The target is a fibronectin type-III domain-containing protein from Caldanaerobacter subterraneus subsp. tengcongensis, and the sequence used may represent a single domain of it.

Target sequence: MTVPDEPVGFWVESIPGNDHTLLLTWSETKGAKYYEIYLVSDSTYKFIASTDKLEYYVTNLSPNTKYTFALIAVNELGPSNFVTASSTTDRGGHHHHHH

Starting nanobody (VHH) sequence: QVQLVETGGGLVQAGGSLRLSCAASGNTSNINPMGWYRQAPGKQRELVAAIYIGGTAIYADSVQGRFTISRDNAKNAVYLQMNSLTPEDTAVYFCNARQLLGGRIPTFNLYWGQGTQVTVSS

Here is the predicted structure of the unmutated complex.
Amino acid sequence: MTVPDEPVGFWVESIPGNDHTLLLTWSETKGAKYYEIYLVSDSTYKFIASTDKLEYYVTNLSPNTKYTFALIAVNELGPSNFVTASSTTDRGGHHHHHH
Amino acid sequence: QVQLVETGGGLVQAGGSLRLSCAASGNTSNINPMGWYRQAPGKQRELVAAIYIGGTAIYADSVQGRFTISRDNAKNAVYLQMNSLTPEDTAVYFCNARQLLGGRIPTFNLYWGQGTQVTVSS
């Protein structure tokens, strides 16, 4: 048994009409029991949450702001390497930006 | 370096309770999560419970509802309240802590206590 593989399919999406939330999604990862999500800022990784699901809503964010997140998979032997993805929250009080 | 010291193990009758404590000392920056593993003779070490700085806890299925993990972030201490104990809970319980090392490619250090024996008699 080894630590999990790096997660794949890690994606961050803005939510039209919600300028304070981003949706994180990823694929099921071989060897993983759960996942950990971090906020990345200036090479600092701040823990946000752990989950056994393949999606997570990050709330209480600033509007029209780019955020970078890191994701790892974890099992009894320890964590995988980090993978990262970024997106920008919707504009507050303006027309919505669609991808 | 981080040192982990466990206390609170011992002998208890089935149906009884014990509370384990673990304190981290040394360079304790960026420790997350902290938790407990256990190992019975002839078995692999298994996760019992882990708790994150924000208070989110994860439990093994076998202890869900009977064990409660808690954390004092100011003291870098973690506690495991073990209720409704059965002989199958008999094991050496190890405190565990994971430390995030920053930089361009962040990595983790894992730390283990020396373990404390929990024995549950029928």

The site spans target strand residues Tyr34, Glu36, Tyr45, Phe47, Ser50 and Ile72, together with loop residues Pro79 and Phe82. It is largely aromatic and hydrophobic, with the acidic Glu36 set among the rings. The starting nanobody meets it through Tyr52 and Ile58 of CDR2 and Arg98, Leu100, Pro106 and Phe108 of CDR3. Residues are numbered sequentially along each chain, without an antibody numbering scheme.

Every structure and every effect on binding described here comes from computation, not experiment. Each trial makes one or more replacements in the best design so far and is compared with that design.

## Trial 1: R98H

Predicted affinity for the R98H variant goes down. In the starting design, Arg98 of CDR3 forms a salt bridge with target Glu36 and packs against target Pro79. The histidine variant yields no reliable pose, so its contacts cannot be described. Histidine is shorter and mostly uncharged at neutral pH, which probably makes it a poor partner for the carboxylate. Arg98 stays.

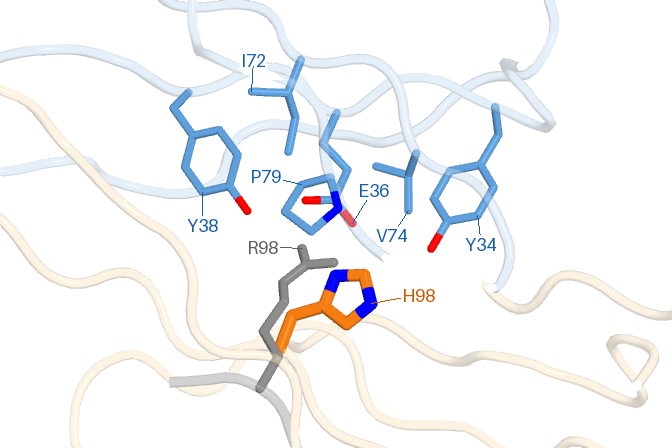
R98H is shown with the old side chain in gray, the new one in orange and target residues in blue, including Glu36, Tyr38 and Pro79. These views use one predicted model apiece and draw its polar contacts as dashes; some don't hold up in repeat predictions, and the text doesn't count them.

## Trial 2: R104I

For R104I, the predicted outcome is a gain of affinity. Neither arginine nor isoleucine at this CDR3 position makes a lasting contact with the target, so the contacts do not explain the gain. A β-branched, uncharged residue might alter the loop's preferred shape, but that is conjecture. R104I is carried forward.

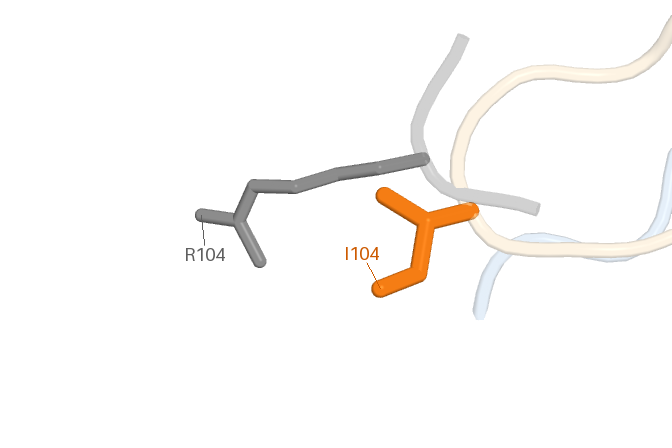
R104I is shown in close-up, with no target residue near enough to be drawn.

## Trial 3: N32F

Engineered into the best design so far, N32F is predicted to loosen binding greatly. Asn32 of CDR1 only grazes target Phe47, and with phenylalanine in its place the complex cannot be modelled with confidence. A nearby aromatic residue does not guarantee useful ring stacking: the larger side chain may crowd the interface or disturb CDR1. Asn32 is retained.

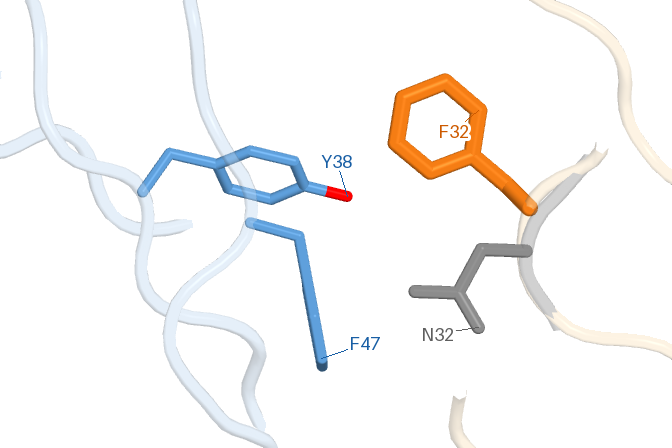
The N32F variant is laid onto the earlier design's pose, beside target Tyr38 and Phe47.

## Trial 4: I58Y

Predicted affinity rises with I58Y. Ile58 of CDR2 packs against target Tyr34 alone. Tyrosine keeps that contact, extends the packing to target Ser50, and hydrogen bonds to Ser50 and to the target backbone at Ser50 and Thr51. The gain plausibly comes from reaching polar groups that the hydrocarbon side chain of isoleucine cannot engage. Tyr58 joins the best design so far.

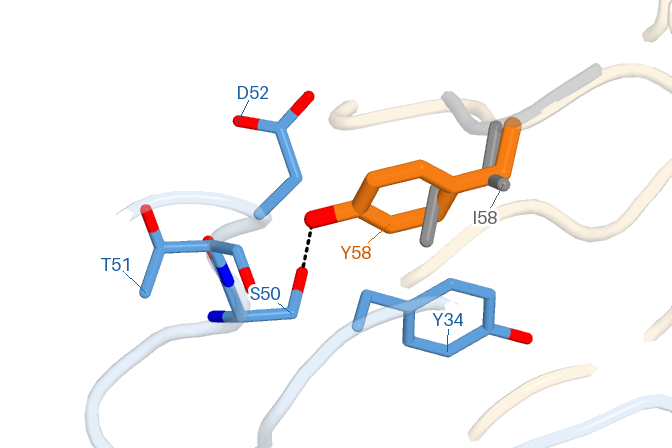
I58Y is shown with target Tyr34, Ser50, Thr51 and Asp52.

## Trial 5: L100F+P106G

For L100F+P106G, the predicted outcome is a large loss of affinity. Both positions lie in CDR3, where Leu100 rests on target Tyr38 and Tyr45, and Pro106 on target Tyr45 and Phe82. No dependable pose emerges for the variant. Adding bulk while removing a proline's rigidity may unsettle the loop in this background, although the two effects cannot be separated. The pair is not adopted in this trial.

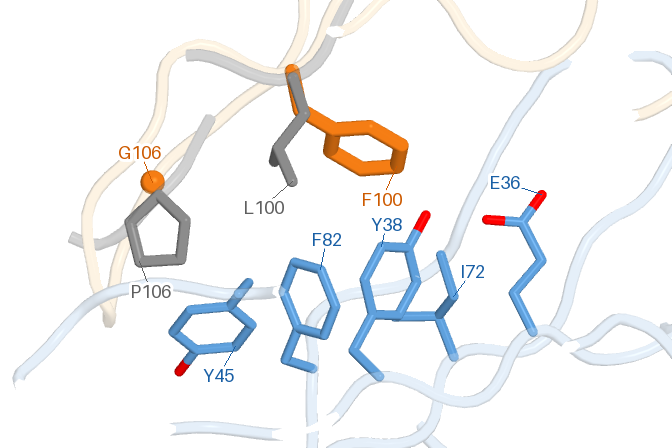
The L100F+P106G variant is laid onto the earlier design's pose, near target Tyr38, Tyr45, Ile72 and Phe82.

## Trial 6: Y52F+P106V

Introduced together, Y52F+P106V are predicted to weaken binding sharply. Tyr52 of CDR2 packs against target Tyr34, Glu36, Phe47 and Ser50 and hydrogen bonds to Glu36, while binder Pro106 lies against target Tyr45 and Phe82. The variant lacks both the tyrosine hydroxyl and the proline ring, and its placement on the target is uncertain. This trial alone cannot apportion the loss, and both replacements are discarded.

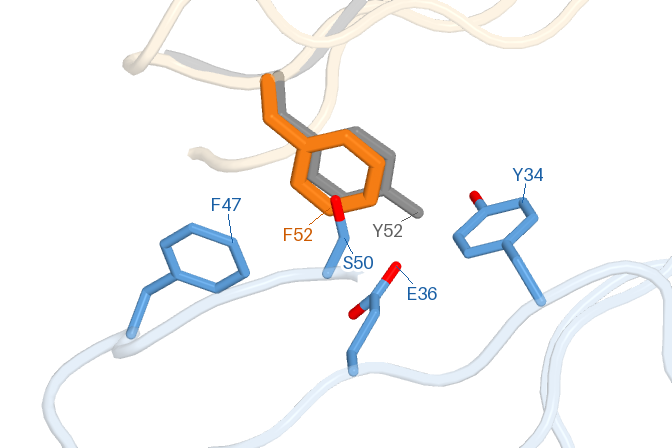
Y52F is shown with target Tyr34, Glu36, Phe47 and Ser50.

## Trial 7: Y52F

Predicted affinity for Y52F alone falls steeply. Phe52 packs against the same target residues as the tyrosine, but it cannot hydrogen bond to Glu36, and binder Arg98 also loses its packing on target Pro79. Since only a hydroxyl has been removed, the likely cost is a carboxylate left partly covered and short of a polar partner. This replacement could by itself account for the loss in trial 6, which therefore says little about valine at position 106. Tyr52 stays.

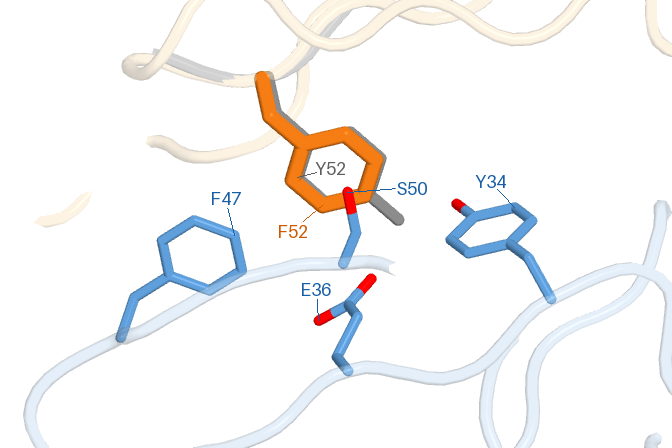
The single replacement Y52F is shown beside target Tyr34, Glu36, Phe47 and Ser50.

## Trial 8: Y58N+L100F+P106G

For Y58N+L100F+P106G, the predicted outcome is a gain of affinity, and the nanobody shifts on the target. Asn58 keeps the packing on target Tyr34 and the hydrogen bond to Ser50, but gives up tyrosine's bonds to the target backbone and its packing on Ser50. Phe100 covers target Ile72 and Phe82 in addition to the Tyr38 and Tyr45 that leucine reached. Gly106 only brushes target Asn81 and Phe82.

The shift extends to the framework. Binder Tyr37 trades a hydrogen bond to the backbone of target Glu76 for packing on Gly78, and binder Gln44 now packs on target Leu77 and hydrogen bonds to the backbone of Met1. In CDR2, Tyr52 loses its packing on target Ser50.

This variant differs from that of trial 5 only at position 58, so the effect of the CDR3 pair depends on a residue in another loop. One interpretation is that the smaller asparagine permits a pose that accommodates Phe100, whereas tyrosine does not. All three replacements are carried forward.

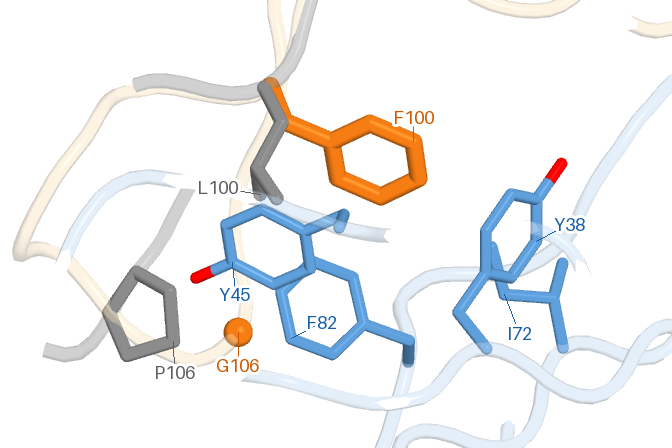
L100F+P106G is shown with the old binder laid onto the new pose, near target Tyr38, Tyr45, Ile72 and Phe82.

## Trial 9: R98Y

Placed in the best design so far, R98Y is predicted to loosen binding severely. Arg98 here forms its salt bridge with target Glu36, hydrogen bonds to Tyr38 and packs on Pro79. The tyrosine variant has no trustworthy pose. As with histidine, a ring appears unable to stand in for a long, flexible, positively charged side chain. Arg98 is kept.

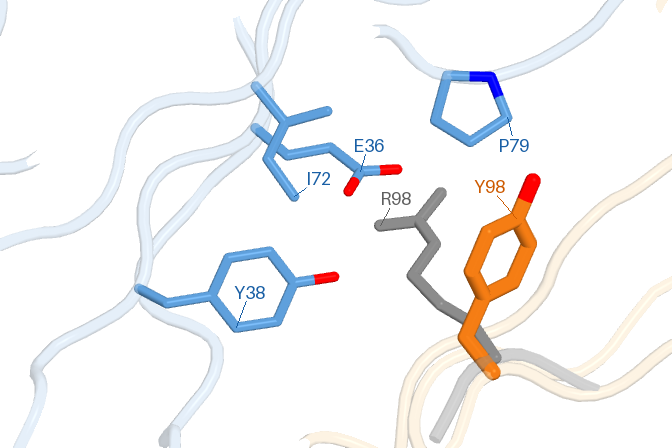
The R98Y variant is laid onto the earlier design's pose, beside target Glu36, Tyr38, Ile72 and Pro79.

## Trial 10: N109Y

Predicted affinity for the N109Y variant goes down. This CDR3 position has no persistent contact with the target as either asparagine or tyrosine. The contacts offer no explanation, though an indirect effect on the loop is possible. Asn109 stays.

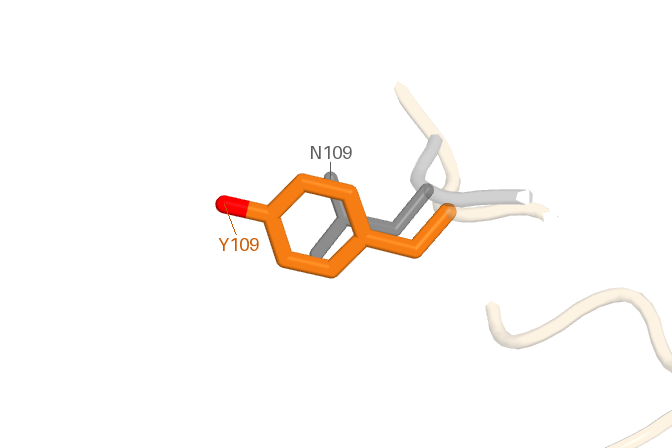
N109Y is shown in close-up, with no target residue within drawing range.

## Trial 11: G102T

For G102T, the predicted outcome is essentially no change in affinity. Gly102 of CDR3 makes marginal contact with target Ser43, and threonine packs against that residue. There is apparently room for a small side chain, but the added contact brings no clear benefit. The best design so far keeps Gly102.

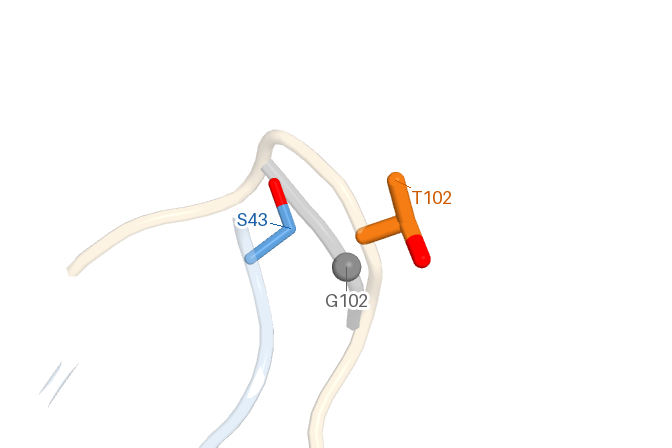
G102T is shown beside target Ser43.

## Trial 12: I105D+L110Q

Engineered into CDR3, I105D+L110Q are predicted to tighten binding. Ile105 only skims target Tyr45, Phe82 and Thr84, and Asp105 makes no stable contact. Gln110, like the leucine before it, lightly touches target Pro79. Elsewhere in the loop, the backbone of Gly103 gains a hydrogen bond to target Tyr45, and Phe108 moves its packing from target Phe82 to Ser80.

Polar residues may suit these little-buried positions and let the loop settle differently. Neither replacement is tested alone, so the gain belongs to the pair, and both are carried forward.

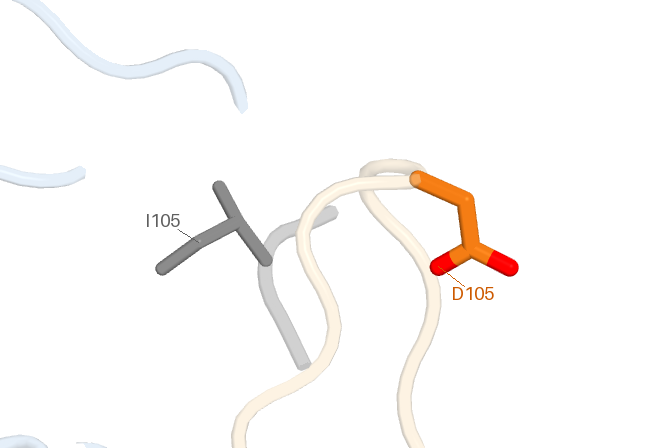
I105D is shown with the old binder laid onto the new pose and no target residue close enough to be drawn.

## Trial 13: T56L

Predicted affinity drops with T56L. Threonine and leucine at this CDR2 position both pack on target Phe47, so the larger hydrophobic side chain gains no new partner. The contacts leave the loss unexplained, although threonine's hydroxyl or β-branching may help shape the loop. Thr56 is retained.

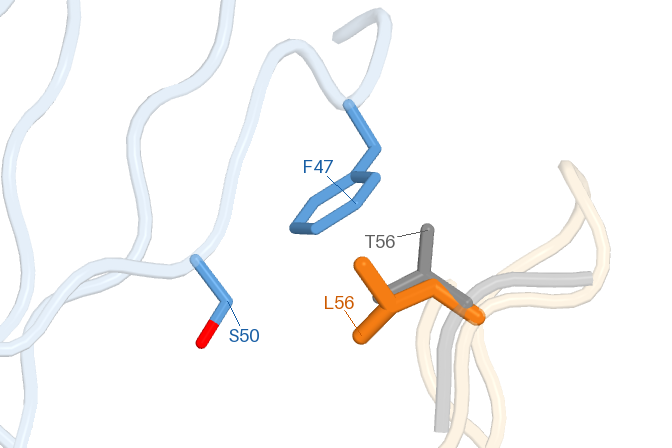
T56L is shown with target Phe47 and Ser50.

## Trial 14: G106S

For G106S, the predicted outcome is a loss of affinity. In the best design so far, Gly106 forms a backbone-to-backbone hydrogen bond with target Phe82. Serine packs on Phe82 but loses that bond. Binder Asn30 gains a hydrogen bond to the backbone of target Ser43, and binder Phe108 regains contact with Phe82, yet these do not compensate. In this pose, the absence of a side chain probably lets the two backbones meet. Gly106 stays.

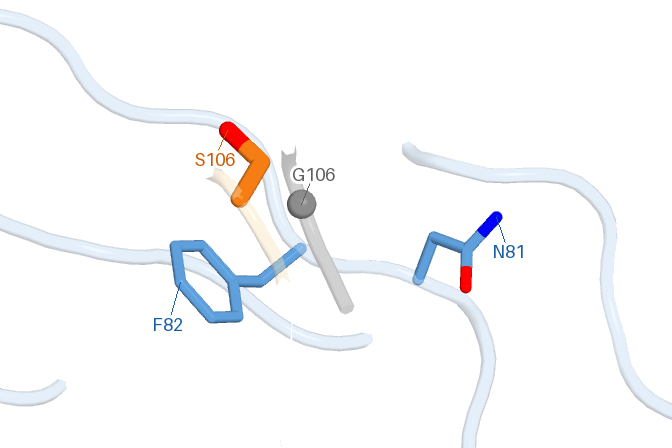
G106S is shown beside target Asn81 and Phe82.

## Trial 15: F100L

Introduced into the best design so far, the reversion F100L is predicted to weaken binding. Leucine keeps the packing on target Tyr38 and Tyr45 but no longer reaches Ile72 or Phe82. Binder Phe108 moves from target Ser80 to Phe82, and binder Gly103 loses its hydrogen bond to Tyr45. This isolates a contribution from Phe100 in the current background, where its ring seems to span the hydrophobic patch and support the surrounding loop. Phe100 is kept.

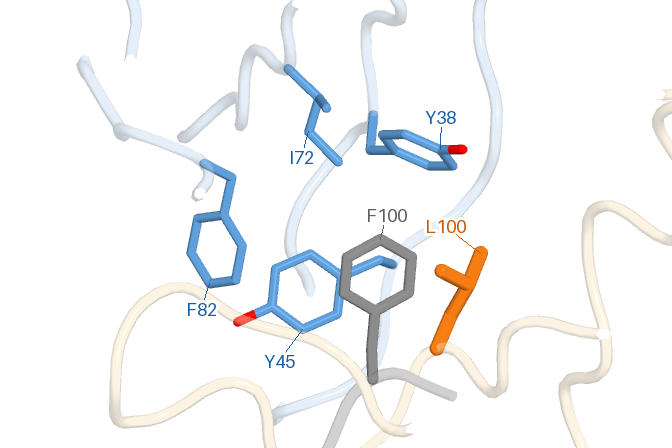
F100L is shown with target Tyr38, Tyr45, Ile72 and Phe82.

## Trial 16: T56P+F100V+G102D

Predicted affinity for the T56P+F100V+G102D variant falls sharply. Pro56 still packs on target Phe47, and Asp102 brushes target Tyr45 while losing glycine's light contact with Ser43. Val100 retains only Tyr45 from the patch that phenylalanine covered. Binder Gly106 loses its backbone bond with target Phe82, and binder Phe108 again moves from Ser80 to Phe82.

Given trial 15, the smaller side chain at position 100 is a likely contributor, but the proline and aspartate may add to the loss. None of the three is adopted.

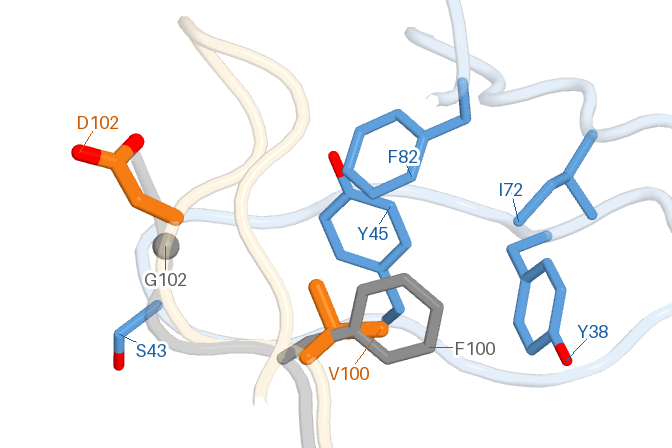
F100V+G102D is shown with target Tyr38, Ser43, Tyr45, Ile72 and Phe82.

## Trial 17: F108R

For F108R, the predicted outcome is a large loss of affinity. Phe108 of CDR3 packs on target Pro79 and Ser80, and the arginine variant cannot be placed with confidence. A flexible, charged side chain probably fits this loop surface less well than a flat, nonpolar ring, even with target Glu36 in the vicinity. Phe108 stays.

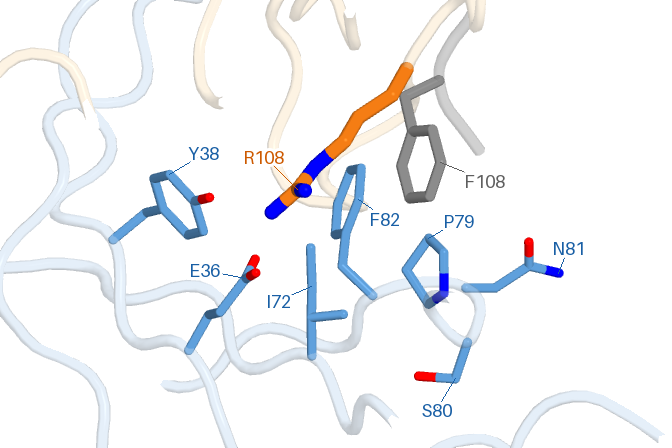
The F108R variant is laid onto the earlier design's pose, near target Glu36, Ile72, Pro79, Ser80 and Phe82.

## Final design

The best design overall is that of trial 12, which differs from the start by I58N+L100F+R104I+I105D+P106G+L110Q. Its predicted binding is far better than that of the starting nanobody, and its interface is modelled with confidence.

Final sequence: QVQLVETGGGLVQAGGSLRLSCAASGNTSNINPMGWYRQAPGKQRELVAAIYIGGTANYADSVQGRFTISRDNAKNAVYLQMNSLTPEDTAVYFCNARQFLGGIDGTFNQYWGQGTQVTVSS

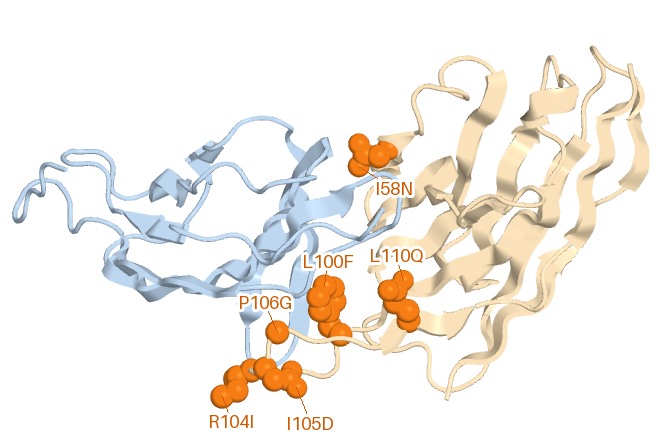
The whole final complex is shown with the target in pale blue, the binder in pale orange and the side chains that differ from the start as orange spheres.

## What the target wants from a binder

The predictions favor meeting target Glu36 with both a positive charge and a hydroxyl, supplied by binder Arg98 and Tyr52. They favor phenylalanine at binder position 100, across target Tyr38, Tyr45, Ile72 and Phe82, and at position 108, against Pro79 and Ser80. Glycine at 106 allows backbone pairing with target Phe82. The Phe100 and Gly106 combination is favored with Asn58, which contacts target Tyr34 and Ser50, and disfavored with Tyr58, so these positions are best chosen together.

At the margins, the predictions favor Thr56 against target Phe47, Ile104, and the polar pair Asp105 and Gln110. The framework also contributes to the modelled interface: binder Tyr37, Gln44 and Leu47 engage target Glu76 to Gly78, and binder Asp61 forms a salt bridge with target Lys33, although none of these is varied.

The predictions argue against removing the Tyr52 hydroxyl, replacing Arg98 with a ring, putting arginine at 108 and, in the final pose, shrinking Phe100 or giving position 106 a side chain. They also disfavor the bulkier residues tried at positions 32, 56 and 109.